Substitutions in a minibinder designed against ferrous iron transport protein A

The target was ferrous iron transport protein A from Bacillaceae.

Target sequence: MNLMDLELGEHAVIKDMSRMNKWLQQRLIQMGIRNNSKIYVKNRLPFGGPCMLDCEGQCLSIRNKDARCLEVERLSCK

Starting binder sequence: SLKEYAKQVLNFFKEMMKGDKEAGEYVEKKHPELEKLMKEDPRKGIKLGIKILKDMEKEGVKMSLDLKDFRENMKDVGKKLEKLENQ

Backbone model:
């Protein structure tokens, strides 16, 4: 499943960032975001986004097409 | 509707600005009218939001957000919603 499959406030861990474009992968790494990082969807604009993810108090807005490339695993049961 | 979109954009801006103190202070200081305009005139509110993102990028306000992608999507959505409401 990908970031677009999460609902607002749902927590997940990143499983695979490799499908995202290289520029965005480097930006996530610079922020300390990598595979197994815990994230949640903080906000999502309708009609094509963007969506906002939160990782350790840092916010990053991602286009919906880029969010579809971010593979995650839901943590709904903690 | 453009009105609902404008309200959601305003919320997104508020949350973005809480996560980035520098951007929040910039918007409150330079464009305190954004919230009122989004509520009263969604078309103008969206245009102001786009301008705010453009101005922040121009002045080098440091953010974790890709302002260019955000601004372009708001522009595209705004145009599409205007077309639907003008039919």
């Amino acid at each position: 499943m990908n970031l677009m499959d999460l609902e607002l406030g749902e927590h997940a861990v990143i499983k695979d960032m490799s499908r995202m474009n290289k520029w965005l992968q480097q930006r996530l790494i610079q922020m300390g975001i990598r595979n197994n990082s815990k994230i949640y969807v903080k906000n999502r604009l309708p009609f094509g986004g963007p969506c906002m993810l939160d990782c350790e108090g840092q916010c990053l807005s991602i286009r919906n097409k880029d969010a579809r490339c971010l593979e995650v695993e839901r943590l709904s049961c903690k | 509707s453009l009105k609902e979109y404008a309200k959601q954009v305003l919320n997104f801006f508020k949350e973005m600005m809480k996560g980035d103190k520098e951007a929040g202070e910039y918007v409150e200081k330079k464009h305190p009218e954004l919230e009122k305009l989004m509520k009263e005139d969604p078309r103008k509110g969206i245009k102001l939001g786009i301008k705010i993102l453009k101005d922040m990028e121009k002045e080098g306000v440091k953010m974790s957000l890709d302002l260019k992608d955000f601004r372009e999507n708001m522009k595209d959505v705004g145009k599409k919603l205007e077309k639907l409401e003008n039919q």

All structures and effects on binding were computed with a predictive model, and none was measured.

The first mutant combined Val9Ile and Phe12Lys in the binder's first helix. Val9 had rested on target Leu45, and Phe12 on target Asn43, Leu45, Pro50, Cys51, Met52 and Ser61. The pair was predicted to destabilize the complex severely. No reliable binding mode emerged, possibly because a charged lysine suits this largely nonpolar patch poorly.

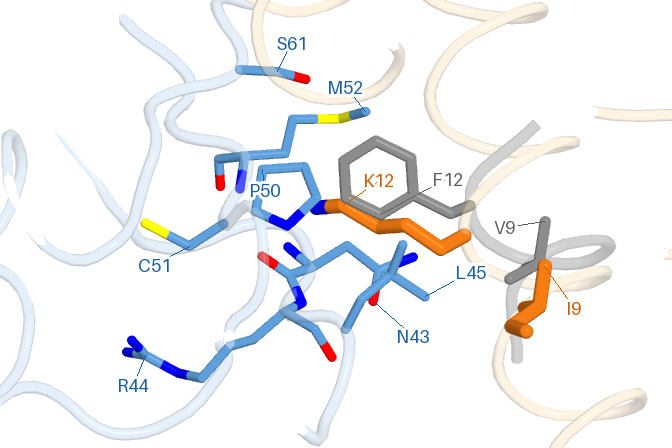
Phe12Lys and Val9Ile overlaid on the earlier pose near target Leu45, Pro50 and Met52, with old side chains gray, new ones orange and target residues blue. Each close-up shows one of several predicted models, with close polar atoms joined by dashes; the discussion ignores those that don't recur across predictions.

Phe12Leu, Ser64Ala and Phe70Glu were next made in the starting design. Phe12 occupied the same patch, Ser64 grazed target Arg27 and Leu60, and Phe70 lay against target Leu45 and Pro50. By the model, this mutant was less likely to bind, and it could not be placed with confidence. Losing both aromatic rings probably left the nonpolar surface poorly covered.

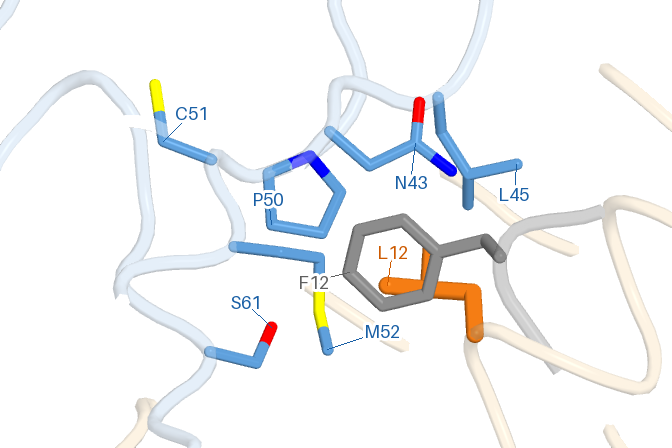
Phe12Leu beside target Leu45, Pro50, Met52 and Ser61.

Gly49Met, Gly78Leu and Lys80Ala altered binder positions that had no persistent contact with the target. Expected affinity was essentially unchanged, and the starting design was retained. Of the new residues, only Ala80 reached the target, brushing Phe47, so the added bulk apparently contributed little to the interface.

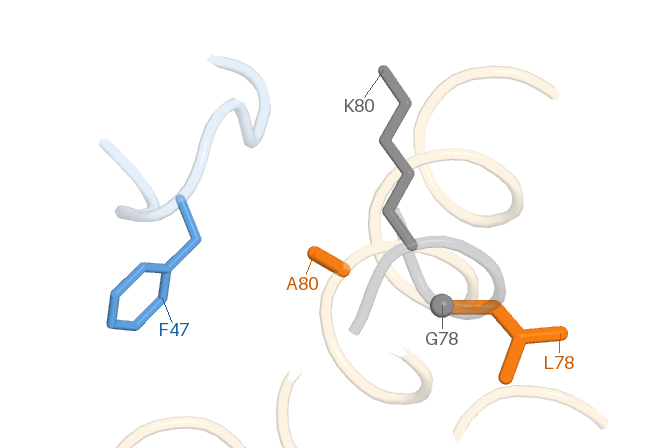
Lys80Ala and Gly78Leu with target Phe47, the old binder overlaid on the new pose.

Ser64Lys was paired with Asn73Gln. Loop residue Ser64 had only skimmed target Arg27 and Leu60, as had Asn73, in the fifth helix, with target Gly48, Gly49 and Pro50. The substitutions were predicted to stabilize the complex, giving a new best design so far. Lys64 lay on target Met31 and hydrogen-bonded to target Gln58. Gln73 packed against target Ser61 and Arg63 and formed hydrogen bonds to the side chain and backbone of Ser61. Both longer side chains seem to have reached partners that the shorter ones could not.

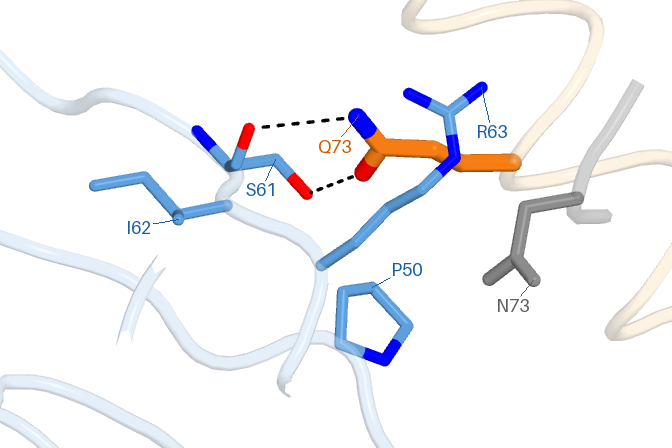
Asn73Gln near target Ser61 and Arg63, the old binder overlaid on the new pose.

To this design were added Met56Leu, Asp69Tyr and Lys80Ile. Met56 had no lasting target contact, Asp69 touched target Trp23 and formed a salt bridge with target Arg63, and Lys80 now lay against target Phe47 and bonded to its backbone. The mutant was more likely to bind, by the model, and all three changes were carried forward. Tyr69 packed against target Trp23, Ile62 and Arg63, with hydrogen bonds to the Arg63 backbone and to target Asp66. Ile80 stayed on target Phe47, and Leu56 remained out of contact. Tyrosine's combination of a broad ring and a polar tip may have outweighed the lost salt bridge.

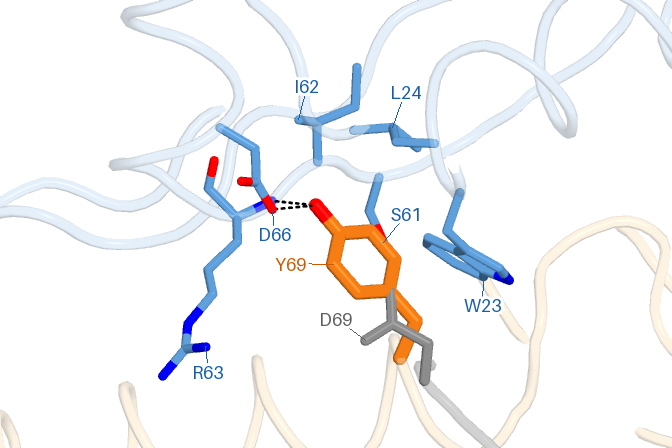
Asp69Tyr among target Trp23, Ile62, Arg63 and Asp66.

The next mutant carried Gln8Lys, Met16Val and Gly49Met. Gln8 had touched target Pro46, Met16 had covered target Met52, Leu60 and Ser61, and binder Gly49 made no regular contact. The set was expected to enhance affinity and became the best design so far. Lys8 remained on target Pro46, Val16 only grazed target Met52 and Ser61, and Met49 stayed clear of the target. These contacts did not explain the gain.

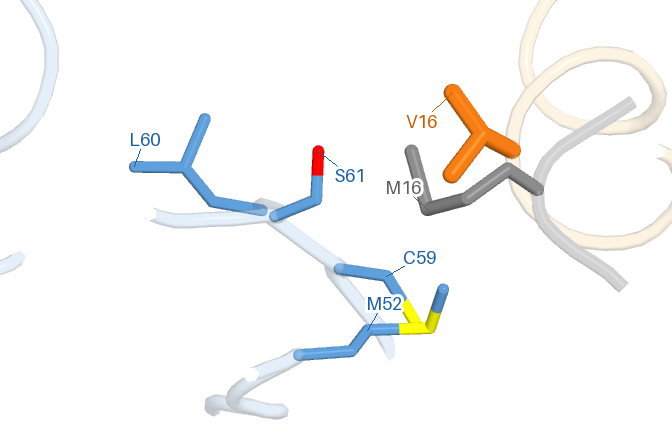
Met16Val near target Met52, Leu60 and Ser61.

Arg43Ala, Leu65Ile and Asp66Arg followed. Of these binder residues, only Asp66 had consistently engaged the target, through packing and a salt bridge with Arg27. The model made this mutant less likely to bind. Ala43 and Ile65 made no stable contacts, while Arg66 sat against target Arg27, so an attraction had probably been exchanged for a repulsion.

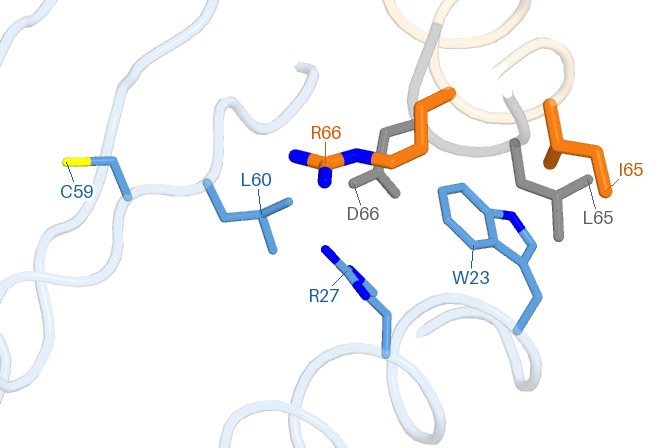
Asp66Arg and Leu65Ile near target Trp23 and Arg27.

Arg43Ala and Asp66Arg were also combined with Met17Leu, again in the best design so far. Binder Met17 and Arg43 had no sustained target contacts, whereas binder Asp66 paired with target Arg27. A large reduction in affinity was expected. Arg66 now lay on target Met31, Gln58 and Leu60, hydrogen-bonding to Gln58, and contacts along the binder's first helix rearranged. The new bond apparently could not make up for the missing salt bridge.

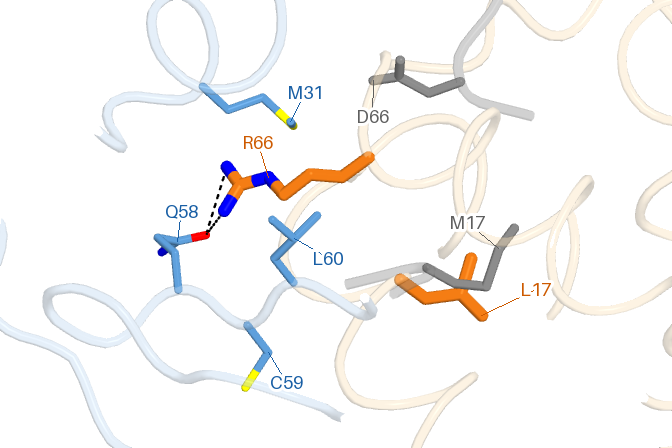
Asp66Arg and Met17Leu with target Met31, Gln58 and Leu60, the old binder overlaid on the new pose.

Val9Tyr, Asp66Tyr and Glu72Trp replaced binder residues that had, respectively, packed against target Leu45, paired with target Arg27 and lightly touched target Arg63. The complex was predicted to be strongly destabilized, and no dependable pose was found. Crowding by the large rings and removal of the acid facing Arg27 were both plausible causes.

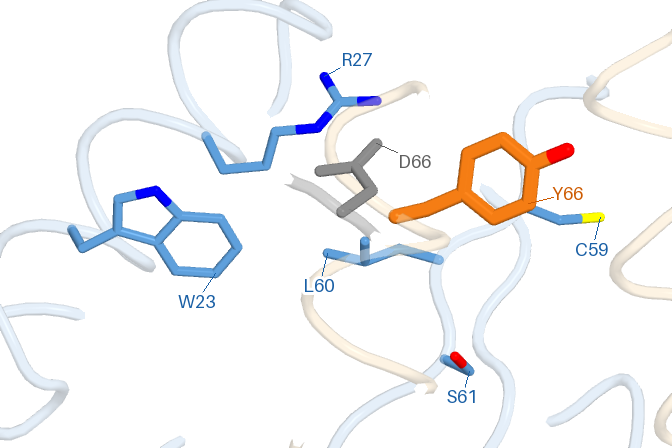
Asp66Tyr overlaid on the earlier pose near target Trp23, Arg27 and Leu60.

Met17Leu and Asp66Arg were then tested as a pair, changing the noncontacting Met17 and the binder's salt-bridge partner for target Arg27. This mutant was far less likely to bind, by the model. Arg66 touched only target Met31, and the first helix rearranged as it had when Arg43Ala was included, which showed that Arg43Ala was not needed for the loss. Every mutant lacking binder Asp66 had fared worse, pointing to the salt bridge, although an indirect effect of Leu17 remained possible.

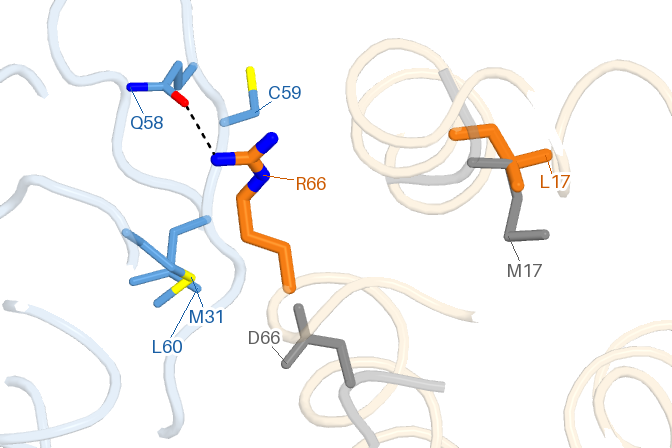
Asp66Arg and Met17Leu near target Met31, the old binder overlaid on the new pose.

Another mutant comprised Phe12Tyr, Glu15Arg and Asp76Asn. Phe12 had covered the patch around target Leu45 and Met52. Glu15 had touched target Met52, formed a salt bridge with target Lys42 and hydrogen-bonded to target Asn43, while Asp76 had paired with target Arg63. Expected affinity fell sharply. Tyr12 left the patch for target Phe47, Arg15 and Asn76 lost regular contact, and the salt bridge to target Arg27 also disappeared. Removing two acids that faced basic target residues may have loosened the whole arrangement.

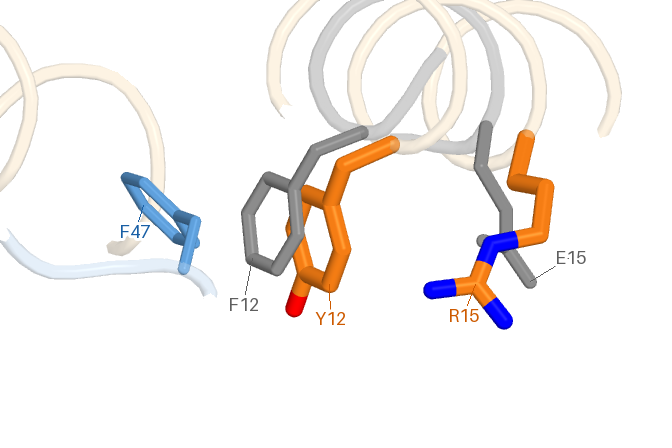
Phe12Tyr and Glu15Arg with target Phe47, the old binder overlaid on the new pose.

Phe12Tyr was next joined by Val16Phe and Glu72Arg. Beside Phe12 on its patch, Val16 had grazed target Met52 and Ser61, and Glu72 had been at the edge of target Arg63. The substitutions were predicted to destabilize the complex greatly, and the binder's position was left uncertain. Adjacent rings at positions 12 and 16 may have crowded one another, and Arg72 may have been repelled by target Arg63.

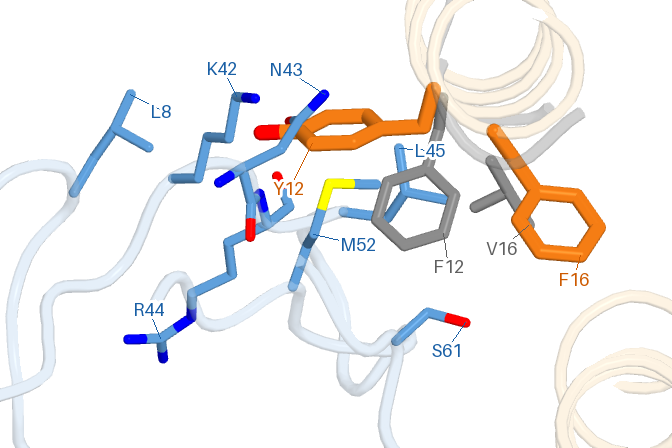
Phe12Tyr and Val16Phe overlaid on the earlier pose near target Leu45, Met52 and Ser61.

Glu15Ser, Gln73Met and Leu84Val were introduced together. Glu15 had engaged target Lys42, Asn43 and Met52, Gln73 had hydrogen-bonded to target Ser61 amid target Pro50, Ile62 and Arg63, and Leu84 had touched target Phe47. The mutant was expected to have reduced affinity. Met73 and Val84 kept the packing partners of their predecessors, but the bonds to Ser61 were gone, Ser15 merely brushed Met52, and the salt bridge to target Arg27 was lost. Packing alone seemed unable to replace these polar interactions.

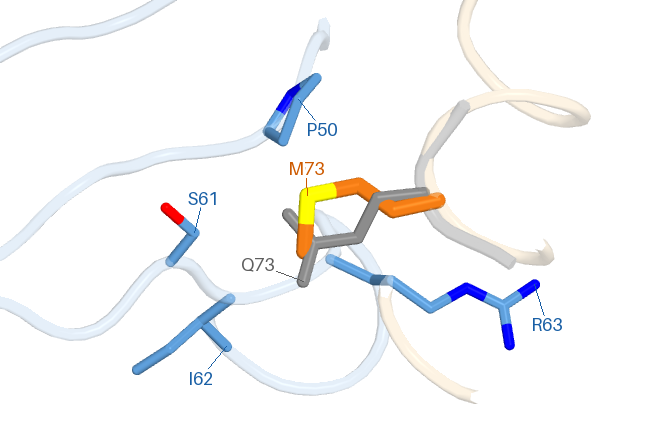
Gln73Met beside target Pro50, Ser61, Ile62 and Arg63.

Phe12Tyr was also tried with Tyr69Glu and Gly78Tyr. Phe12 sat on its usual patch and Gly78 was out of contact. Tyr69 had spanned target Trp23, Leu24, Ile62 and Arg63, bonding to the Arg63 backbone and target Asp66. By the model, binding became less likely. Tyr12 preserved the packing and added hydrogen bonds to target Ser61 and the backbone of target Cys51 and Met52, so tyrosine could fit here. Tyr78 did not engage the target. Glu69 formed a salt bridge with target Arg63 but gave up the ring's other contacts and approached the like-charged target Asp66, making it the more probable cause.

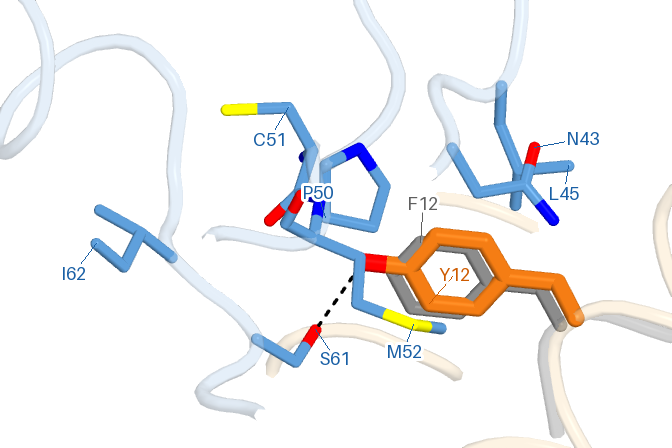
Phe12Tyr among target Cys51, Met52 and Ser61.

Tyr5Asp and Leu65Asp were combined with Lys8Gln, which restored the starting residue. Tyr5 had packed against target Leu45, Pro46 and Phe47 and bonded to the Pro46 backbone, Lys8 had touched target Pro46, and Leu65 had no consistent contact. This set was predicted to stabilize the complex and became the best design so far. Asp5 still touched target Pro46 and Phe47, Gln8 formed a backbone hydrogen bond with target Asn43, and Asp65 met target Trp23. Binder Val9 and Phe12 also reached target Pro46 and Arg44, respectively. A reseated first helix and added negative charge facing a target with several basic residues may both have helped.

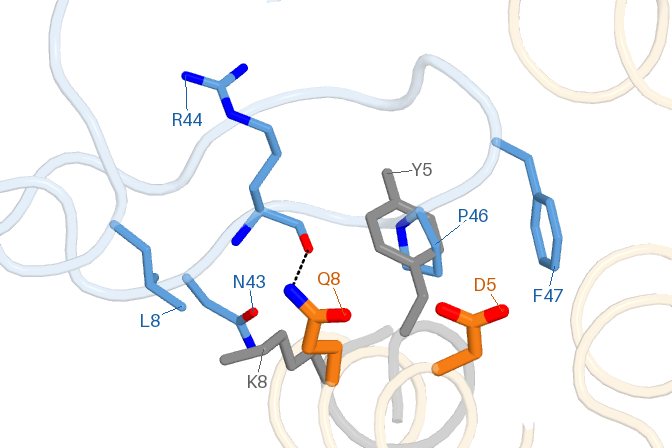
Tyr5Asp and Lys8Gln near target Asn43, Pro46 and Phe47, the old binder overlaid on the new pose.

Tyr69Asp and Gln73His were made in that design. Tyr69 had contacted target Trp23, Ile62, Arg63 and Asp66, and Gln73 had hydrogen-bonded to target Ser61 while packing among its neighbors. The mutant was much less likely to bind, by the model. The binder shifted, leaving Asp69 touching only target Arg63 and carrying His73 to target Leu45, Phe47, Gly49 and Pro50, with bonds to the backbone of target Pro46 and Gly49. The original pair had probably held the fifth helix in register.

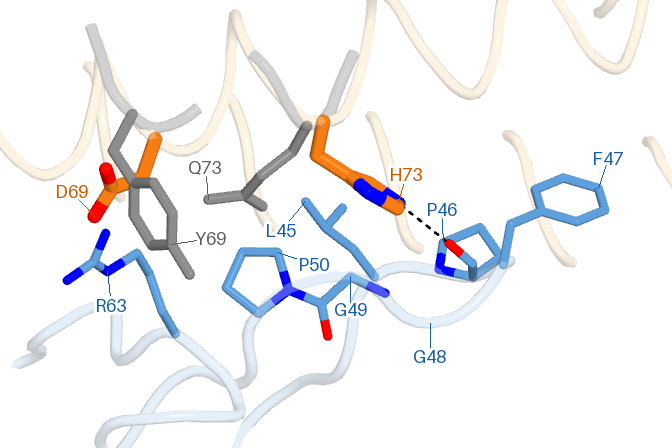
Gln73His and Tyr69Asp with target Phe47, Pro50 and Arg63, the old binder overlaid on the new pose.

The best design overall carried Tyr5Asp, Met16Val, Gly49Met, Met56Leu, Ser64Lys, Leu65Asp, Asp69Tyr, Asn73Gln and Lys80Ile. It was far more likely to bind than the starting design, by the model, and its interface was predicted with confidence.

Final binder sequence: SLKEDAKQVLNFFKEVMKGDKEAGEYVEKKHPELEKLMKEDPRKGIKLMIKILKDLEKEGVKMKDDLKYFREQMKDVGKILEKLENQ

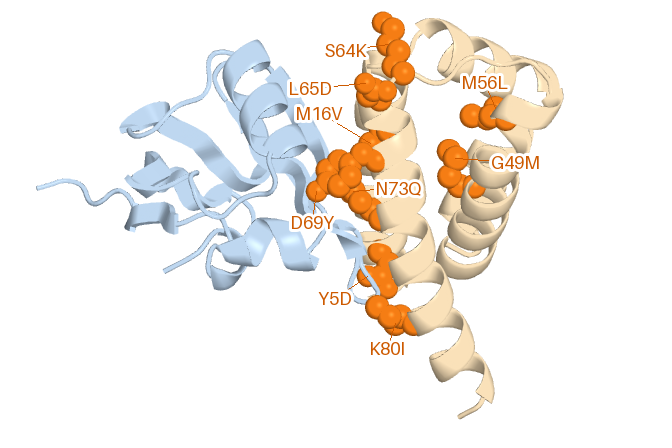
The final complex, with the target pale blue, the binder pale orange and side chains that differ from the start as orange spheres.

Because substitutions were always made in groups, the preferences of individual positions were inferred. The predictions favored a nonpolar core, with binder Phe12 covering target Leu45, Pro50 and Met52, a compact Val9 beside it, and binder Ile46 and Leu81 against target Phe47. In the fifth helix they favored Tyr69, whose ring lay on target Trp23, Ile62 and Arg63 and which also formed hydrogen bonds, and Gln73, whose amide reached target Ser61. Around these, they favored acids at binder positions 15, 66 and 76, opposite target Lys42, Arg27 and Arg63, respectively. Predicted binding was poorer in mutants that removed those acids, replaced Phe12, enlarged Val9, put an acid at binder position 69 or 70, or gave up the glutamine at position 73.